# Reading the interface of a minibinder for Streptomyces phospholipase A2

The target, phospholipase A2 from Streptomyces: MRLHARRRAASRFLIGLTLCGSFLISALPSAAPAAASDAAPRAASGSTQARHTHQVRERADFLMARTYRQFPTYAQQHEKPFDWTTDGCSPPTPRPWAKVFHDACVIHDFGYRNYGGEGLRLDPTEARRKTIDDRLLEEMLRICRDQPNALPDCPGAARTMYQVVRQFGSTAFHVG

The starting binder, 63 residues long: MKKKRYLSYKGIKITLEILLEALRKQFKEEGIDEDLAKKNEKFARRFFNMYIKEQEEDEEEEQ

In silico complex, binder last:
């Protein structure tokens, strides 16, 4: 039961066929010495919050890099603090393809619901949204390769669903 | 009674015309080969029509 954002995405969309966005990329900055123990909380300091958010984002990045075959094992654990809710393939999708791509869509829901504009807000930017959308395409195409006889024109369906989220998904990502 | 035909994505109503226009704009920006663009549009039209047919069938079963 997610908040339904009702704004049309208006912007130009780029097709990044870049499958491997290296979205783990950015960033492993030199960590402050993030020792395990803060003996007492220090009010007003933003540095402990920034370290925590960075650590949570790094964990989300790891989870987003799992394949559609691996991700369900992690999702079953309901690891805190993440939002693990999903409504399957949110773009309106004919049932045969929605079934075939279900596990890819679950990863995409995780990305939108944890990086986007509500909840944890791990990285609510269009650049991150593109990375999440690219991961959806990558996993759908992997499903197509793993199950070459599942549906006719499986890559065409994957690309159509990808275009729907690229063209129309911005409001769902930023506003929920 | 005839129903308006659109996909609903997170509250956004997407008619076939809206979907195809968005795809054409994207294909032009990317420089996609014209034959490939036409193939992708044909598939998107089929995708849309299959989804709508499923929705119409569901509504009939609920009556």
């Amino acid at each position: 039961m997610r908040l339904h954002a009702r704004r049309r995405a208006a912007s130009r969309f780029l097709i990044g066929l870049t499958l491997c966005g290296s979205f783990l990329i950015s960033a492993l900055p030199s960590a402050a010495p993030a020792a395990a123990s803060d003996a007492a909380p220090r009010a007003a300091s933003g540095s402990t919050q920034a370290r925590h958010t960075h650590q949570v984002r790094e964990r989300a990045d790891f989870l987003m890099a799992r394949t559609y075959r691996q991700f369900p094992t992690y999702a079953q654990q309901h690891e805190k603090p993440f939002d693990w809710t999903t409504d399957g393939c949110s773009p309106p999708t004919p049932r045969p393809w929605a079934k075939v791509f279900h596990d890819a869509c679950v990863i995409h829901d995780f990305g939108y619901r944890n990086y986007g504009g509500e909840g944890l807000r791990l990285d609510p930017t269009e650049a991150r949204r593109k990375t999440i959308d690219d991961r959806l395409l990558e996993e759908m195409l992997r499903i197509c390769r793993d199950q070459p006889n599942a549906l006719p024109d499986c890559p065409g369906a994957a690309r159509t669903m990808y275009q729907v989220v690229r063209q129309f998904g911005s409001t769902a990502f930023h506003v929920g | 009674m005839k129903k308006k035909r659109y996909l609903s994505y997170k509250g956004i109503k997407i008619t076939l015309e809206i979907l195809l226009e968005a795809l054409r704009k994207q294909f032009k920006e990317e420089g996609i080969d014209e034959d490939l663009a036409k193939k992708n549009e044909k598939f998107a039209r089929r995708f849309f029509n299959m989804y709508i047919k499923e929705q119409e069938e569901d509504e009939e079963e609920e009556q």

The site centres on a proline-rich target stretch, Pro91 to Trp97, and a target helix running from Gly156 through Phe168. The binder's two strands and first helix gather around target Phe168, while its second helix lies along the prolines and reaches target Arg95.

All structures and binding outcomes here are computed rather than measured. Each variant is compared with the parent sequence, meaning the best design up to that point.

## The strands and the second helix

Is complex formation favoured or disfavoured by Ser8→Gly + Ile32→Met? Binder Ser8, in the first strand, only grazes target Pro92, and Ile32 sits in a loop with no steady target contact.

Favoured, in the prediction, and this variant becomes the parent sequence. Neither new residue adds a contact. Elsewhere, binder Lys10 gains a hydrogen bond to target Ser90, and Leu19 takes over from Ile18 against target Phe168. The benefit may be indirect and cannot be assigned to either replacement.

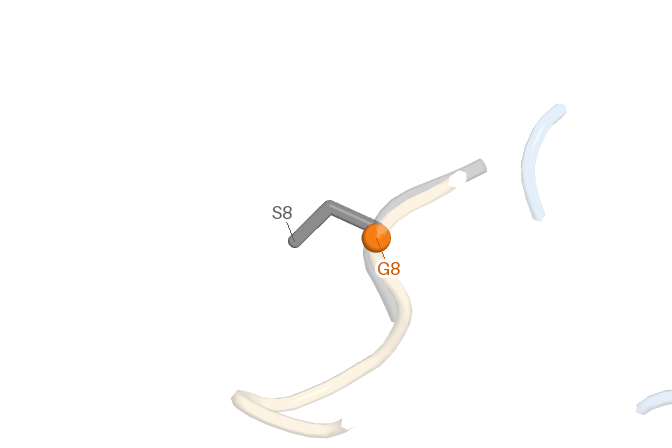
Ser8→Gly, with no target residue near enough to draw; close-ups show the old side chain in gray, the new in orange and target residues in blue. Here and below, any dashes link polar atoms that lie close in one sampled model; a bond that most other predictions lack is treated as absent in the text.

Is Ile14→Val + Tyr51→Leu a help, a hindrance or neither? Ile14, in the binder's second strand, rests on target Phe168, and Tyr51, in its second helix, covers target Pro92, Thr93 and Pro94.

A large hindrance to predicted binding. Leu51 keeps the same neighbours, but the shorter Val14 no longer holds Phe168, and binder Leu7 and Tyr9 lose contacts. Aromatic rings stack well on prolines, so losing the tyrosine may matter as well as shortening residue 14.

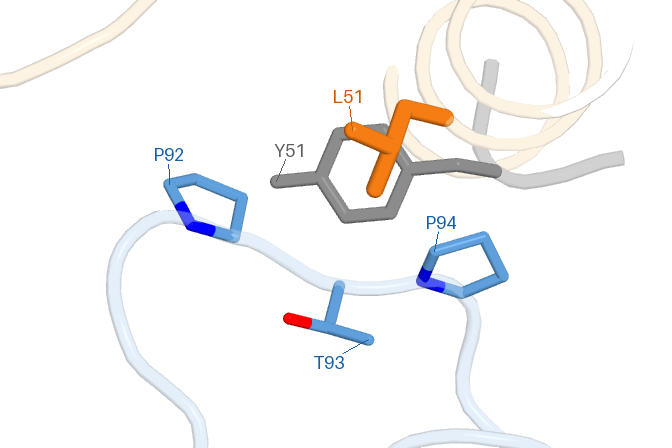
Tyr51→Leu beside target Pro92, Thr93 and Pro94.

Which way does predicted binding move with Ile14→Asn + Tyr51→Lys, at those same positions facing target Phe168 and the prolines?

Sharply downward, by the calculation, which finds no reliable placement for the binder. An amide and a charged amine are probably poor partners for these largely nonpolar surfaces, though their effects cannot be separated.

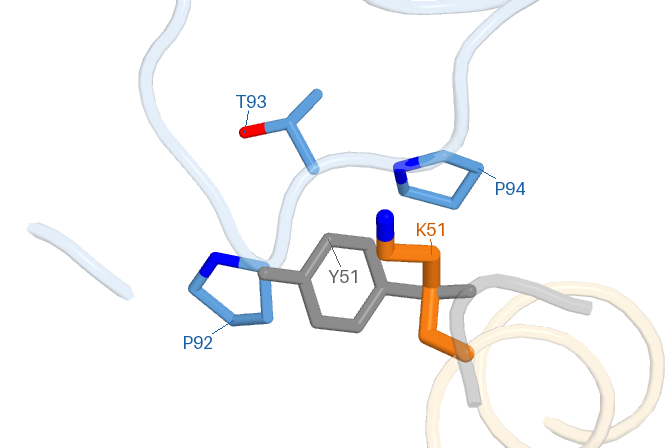
Tyr51→Lys with target Pro92, Thr93 and Pro94.

Where does the prediction place Met50→Phe: stronger binder, weaker binder or no change? Binder Met50, in the second helix, lies against target Pro94.

Essentially no predicted change, so the parent sequence stays. The ring reaches target Pro96 and Trp97 as well as Pro94, a reminder that touching more residues need not improve a design.

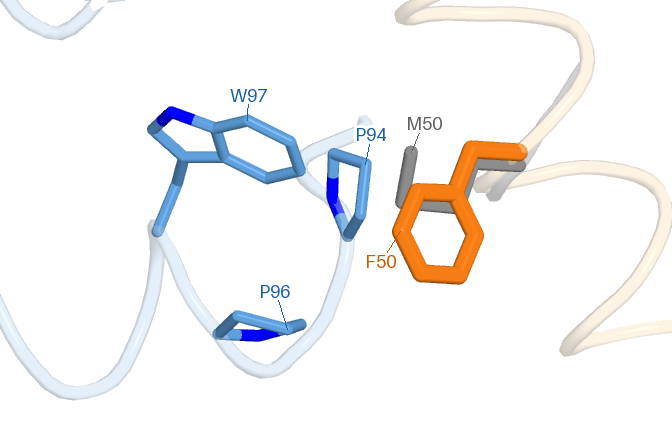
Met50→Phe among target Pro94, Pro96 and Trp97.

Is Lys10→Gly + Met50→Glu predicted to bind worse? Binder Lys10, in the loop between the strands, forms a salt bridge with target Asp87, hydrogen-bonds to Ser90 and touches Ala172, although it lies near the like-charged Arg113. Met50 leans on target Pro94.

Yes, it is predicted to bind worse. Gly10 gives up those interactions and merely brushes target Thr171, while Glu50 still meets Pro94. Either the lost salt bridge or a charge placed against a proline could be responsible.

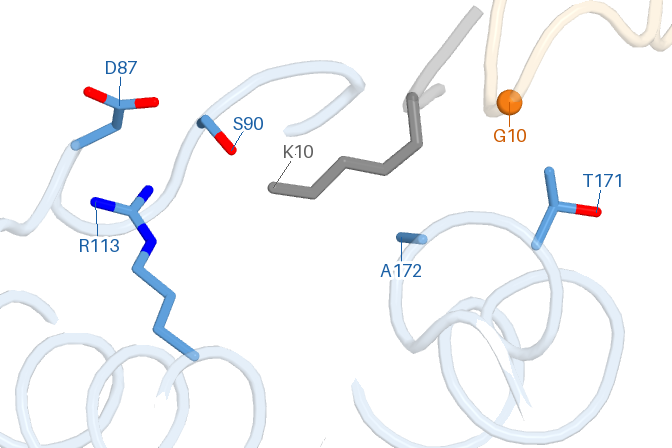
Lys10→Gly near target Asp87, Ser90, Arg113, Thr171 and Ala172.

Does Asp58→Asn favour or disfavour the complex? Binder Asp58, late in the second helix, makes a salt bridge with target Arg95.

Neither; predicted formation is about the same, and the aspartate stays. The neutral asparagine hardly reaches Arg95. This peripheral salt bridge seems to be worth little, perhaps because water competes for both charges.

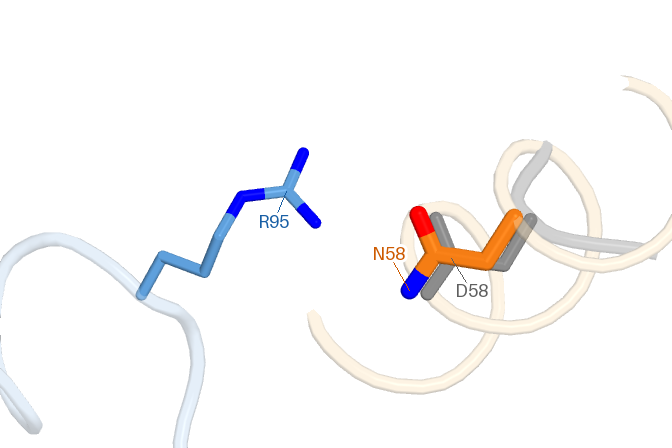
Asp58→Asn next to target Arg95.

What is your verdict on Phe47→Val? Binder Phe47, in the second helix, sits between the two halves of the site, touching target Thr93, Pro94 and Trp97 on one side and Ala157, Thr160 and Met161 on the other.

A severe hindrance in the model, which can no longer position the binder with confidence. Valine is nonpolar too, but probably far too short to fill this pocket.

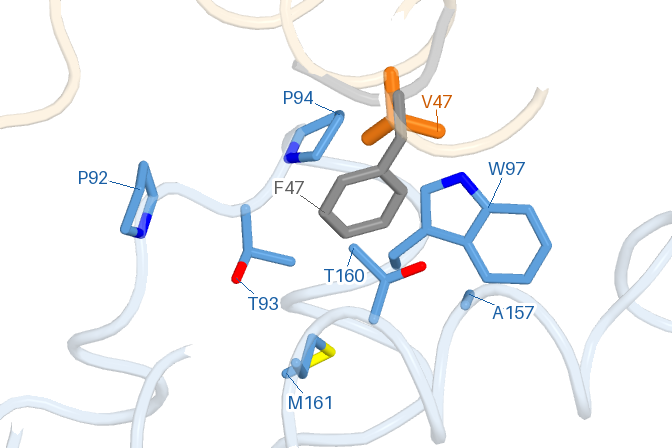
Phe47→Val laid onto the earlier design's pose, amid target Pro92, Thr93, Pro94, Trp97, Ala157, Thr160 and Met161.

In which direction does Leu7→Met shift computed binding? Leu7, in the binder's first strand, rests against target Pro92.

Upward: predicted binding improves, and Met7 joins the parent sequence. It still contacts Pro92. Binder Ile12 and Ile18 now meet target Phe168, while Leu19 leaves it and Lys10 releases target Ser90. The flexible, unbranched methionine may let the strands settle more comfortably.

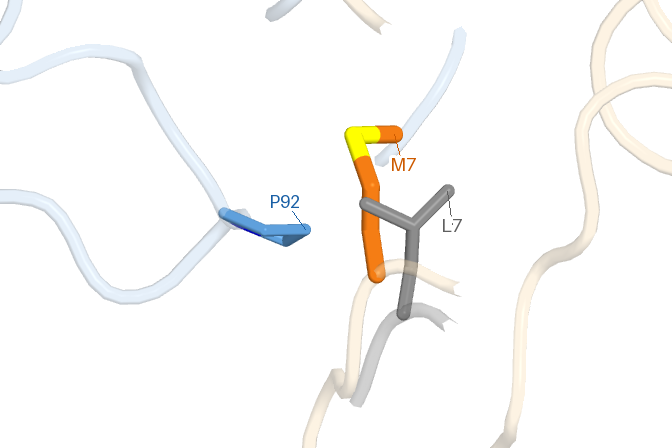
Leu7→Met against target Pro92.

Would you sort Asn40→His as stronger, weaker or unchanged in predicted binding? Asn40, in the binder's second helix, has no lasting contact with the target.

Unchanged, as far as the prediction shows, so it is not carried forward. His40 touches target Arg159, and binder Glu30 forms a salt bridge with that arginine, but these additions bring no clear gain.

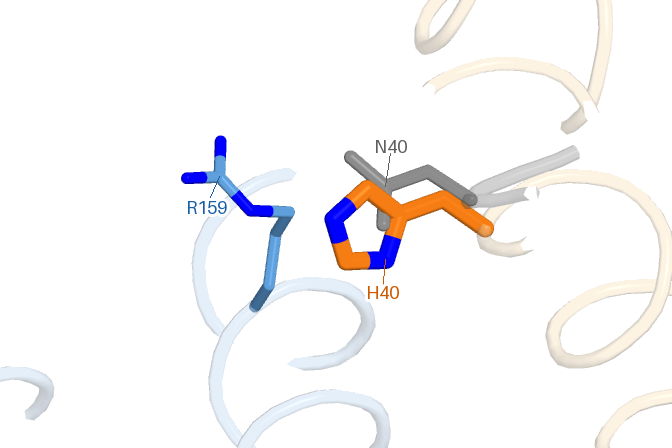
Asn40→His beside target Arg159.

Is Leu19→Arg + Tyr51→His expected to bind worse? Leu19, in the binder's first helix, just skims target Val164, and Tyr51 lies across target Pro92, Thr93 and Pro94.

Yes, far worse by prediction, with no trustworthy binding geometry. Arginine brings charge to a nonpolar neighbourhood, and histidine offers the prolines a smaller, more polar ring. Each of these Tyr51 replacements comes with a second change, so the tyrosine's own importance remains an inference.

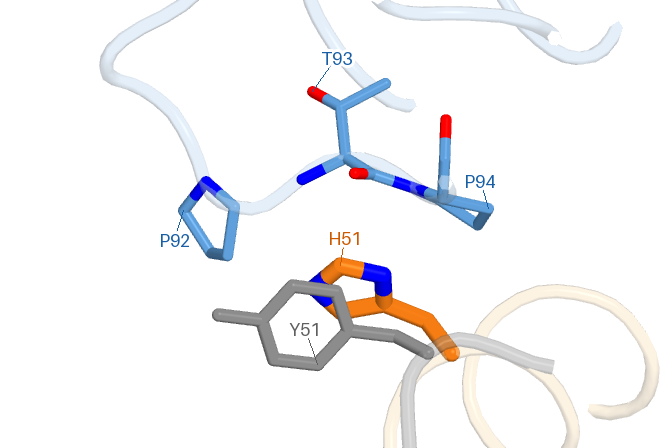
Tyr51→His laid onto the earlier design's pose, with target Pro92, Thr93 and Pro94.

Is the complex favoured or disfavoured by Phe47→Leu, in the pocket lined by target Thr93, Pro94, Trp97, Ala157, Thr160 and Met161?

Strongly disfavoured in the calculation. Leu47 retains Pro94, Trp97 and Thr160 but loses the rest, and binder Arg46 loses a salt bridge with target Asp153. Leucine apparently cannot span the pocket as the flat ring does.

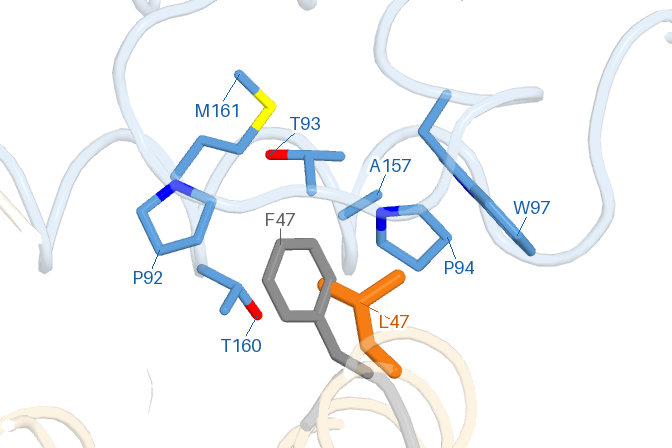
Phe47→Leu with target Pro92, Thr93, Pro94, Trp97, Ala157, Thr160 and Met161.

Does Met50→Pro help, hinder or do neither? In the current parent sequence, Met50 touches target Pro94 and Trp97.

It greatly hinders predicted binding, leaving the binder's placement uncertain. Since phenylalanine is tolerated here, the backbone is the likely problem: proline lacks the amide hydrogen a helix needs and may kink the segment carrying Phe47 and Tyr51.

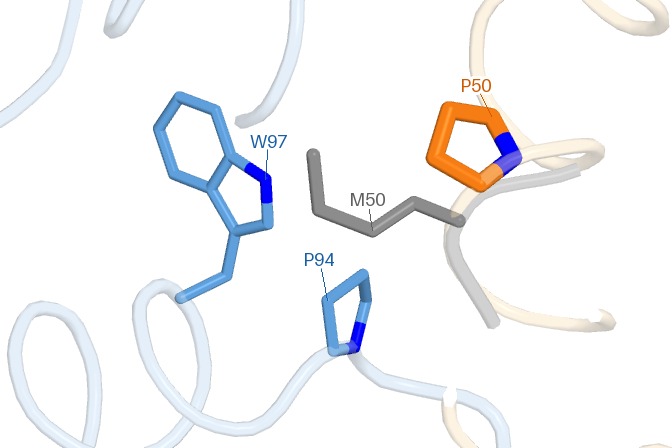
Met50→Pro near target Pro94 and Trp97.

Which way does modelled binding go with Phe47→Glu + Glu54→Arg? Phe47 fills the pocket by target Trp97 and Met161. Glu54, further along the same helix, touches target Pro94 and Arg95 and hydrogen-bonds to the Arg95 backbone.

Steeply downward in the prediction, and no dependable complex emerges. One replacement would bury a carboxylate in a mostly nonpolar pocket, and the other would set a positive charge beside Arg95. Either could be costly.

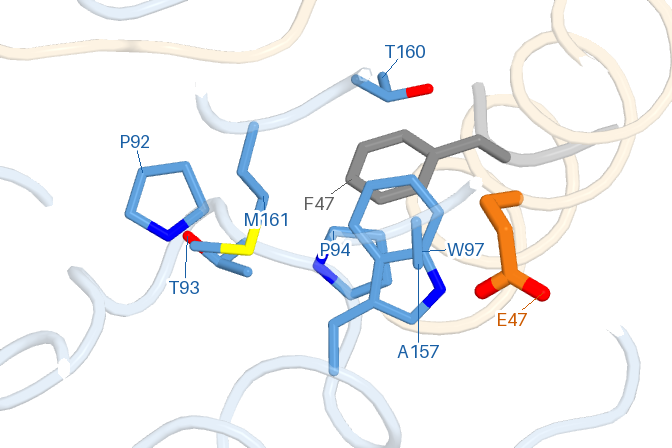
Phe47→Glu amid target Pro92, Thr93, Pro94, Trp97, Ala157, Thr160 and Met161.

Is Met7→Ile predicted to make a stronger binder, a weaker one or no difference? Met7 sits on the first strand, against target Pro92.

A much weaker binder is predicted. Ile7 still touches Pro92, but binder Tyr9 loses target Ser90, Pro91 and Val164, and new contacts by binder Phe27 and Phe47 do not compensate. Unlike leucine and methionine, isoleucine branches right beside the backbone, which may displace Tyr9.

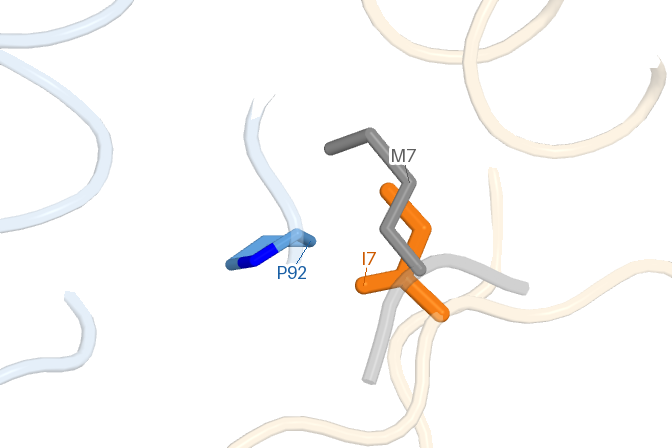
Met7→Ile against target Pro92.

## Along the target helix and across to Arg95

Is Leu23→Ala + Phe27→Asn predicted to bind worse? Both lie in the binder's first helix, where Leu23 presses on target Gln163 and Phe27 has no steady target contact.

No, better according to the model, and this becomes the parent sequence. Ala23 only grazes Gln163, while Asn27 hydrogen-bonds to it. Binder Gln26 also reaches target Arg166, Glu30 pairs with target Arg159, and Phe47 adds target Pro92. Less bulk and a polar partner may together suit this polar face of the target helix.

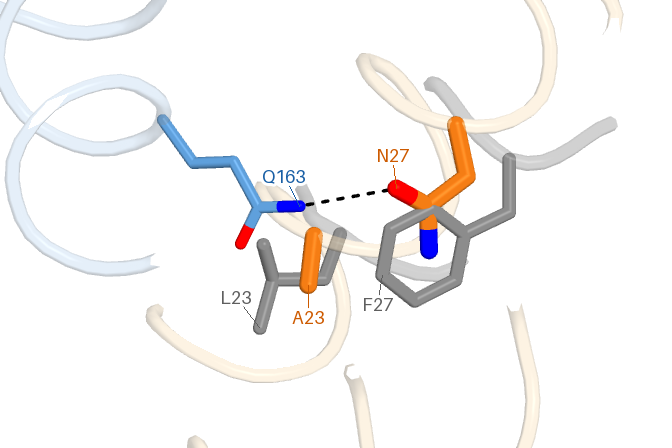
Leu23→Ala + Phe27→Asn around target Gln163.

Does Glu54→Arg on its own favour or disfavour the complex? Glu54 still touches target Pro94 and Arg95 and hydrogen-bonds to the latter's backbone.

The complex is heavily disfavoured in the prediction. Arg54 keeps only Pro94, and binder Tyr9 loses target Pro91 and Gly169. The lost hydrogen bond and repulsion from Arg95 are plausible causes, and this reversal is damaging even with Phe47 intact.

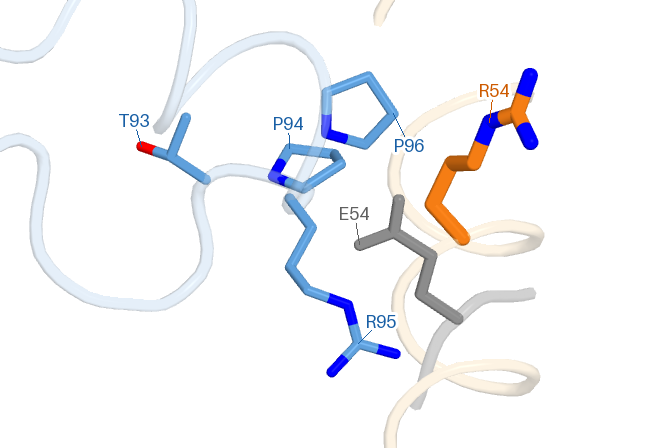
Glu54→Arg with target Thr93, Pro94, Arg95 and Pro96.

What is your verdict on Phe47→Leu in this newer parent sequence, where the ring touches target Pro92 as well as its earlier pocket?

A predicted hindrance, plain though less severe than before. Leu47 again reaches only target Pro94, Trp97 and Thr160. The remodelled first helix may cushion the loss, but the pocket still appears underfilled.

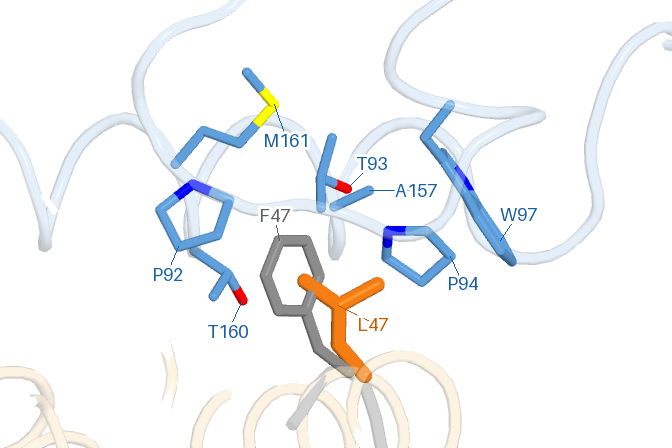
Phe47→Leu among target Pro92, Thr93, Pro94, Trp97, Ala157, Thr160 and Met161.

In which direction does Glu30→Asp + Ala44→Val move predicted binding? Glu30, in the binder's first helix, forms a salt bridge with target Arg159, and Ala44, in the second, lightly brushes target Thr160.

Upward: computed binding improves, and both replacements are kept. Asp30 preserves the salt bridge, while Val44 only skims Thr160 and Gln163. New hydrogen bonds link binder Asn27 to target Arg159 and binder Asn40 to target Gln163, and binder Gln26 meets target Tyr162. The shorter acid may draw this edge closer, but valine could contribute too.

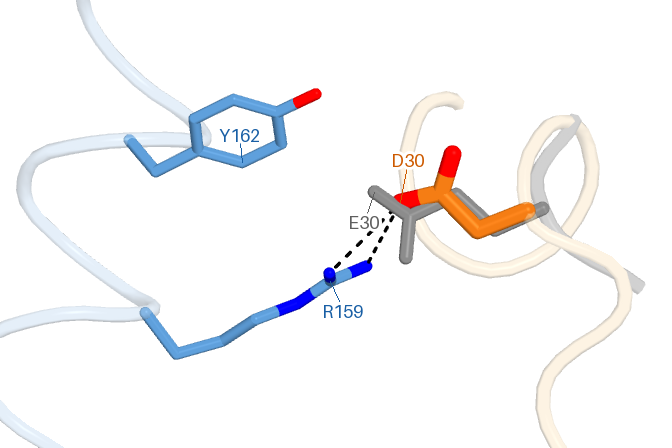
Glu30→Asp with target Arg159 and Tyr162.

## The whole interface

That variant is the best design overall, with a confidently modelled interface and predicted binding far better than at the start. It carries Leu7→Met + Ser8→Gly + Leu23→Ala + Phe27→Asn + Glu30→Asp + Ile32→Met + Ala44→Val.

Its sequence: MKKKRYMGYKGIKITLEILLEAARKQNKEDGMDEDLAKKNEKFVRRFFNMYIKEQEEDEEEEQ

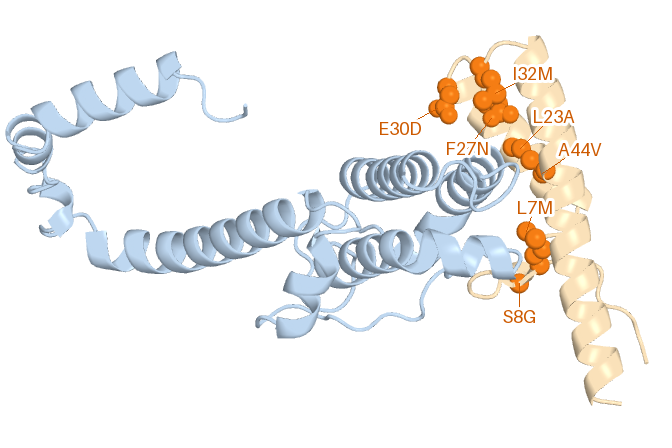
The final complex, with the target pale blue, the binder pale orange and side chains that differ from the start as orange spheres.

The predictions favour a nonpolar centre with well-matched polar edges. Binder position 47 wants a large ring, phenylalanine, between target Trp97 and Met161. Position 50 accepts methionine or phenylalanine, and position 7 does best with methionine against target Pro92. Tyr9 spans that proline and target Phe168 in the model. Tyr51 on the prolines, Ile14 on Phe168 and Lys10 beside target Asp87 look worth keeping, though each is tested only alongside another replacement.

At the edges, the models favour glutamate at binder position 54 beside target Arg95, while the charge at 58 is dispensable. Facing target Arg159 and Gln163, they favour a small residue at 23, an amide at 27 and aspartate at 30, with valine at 44, all adopted in pairs. They argue against smaller or charged side chains at 47, isoleucine at 7, proline within the second helix and a positive charge facing Arg95.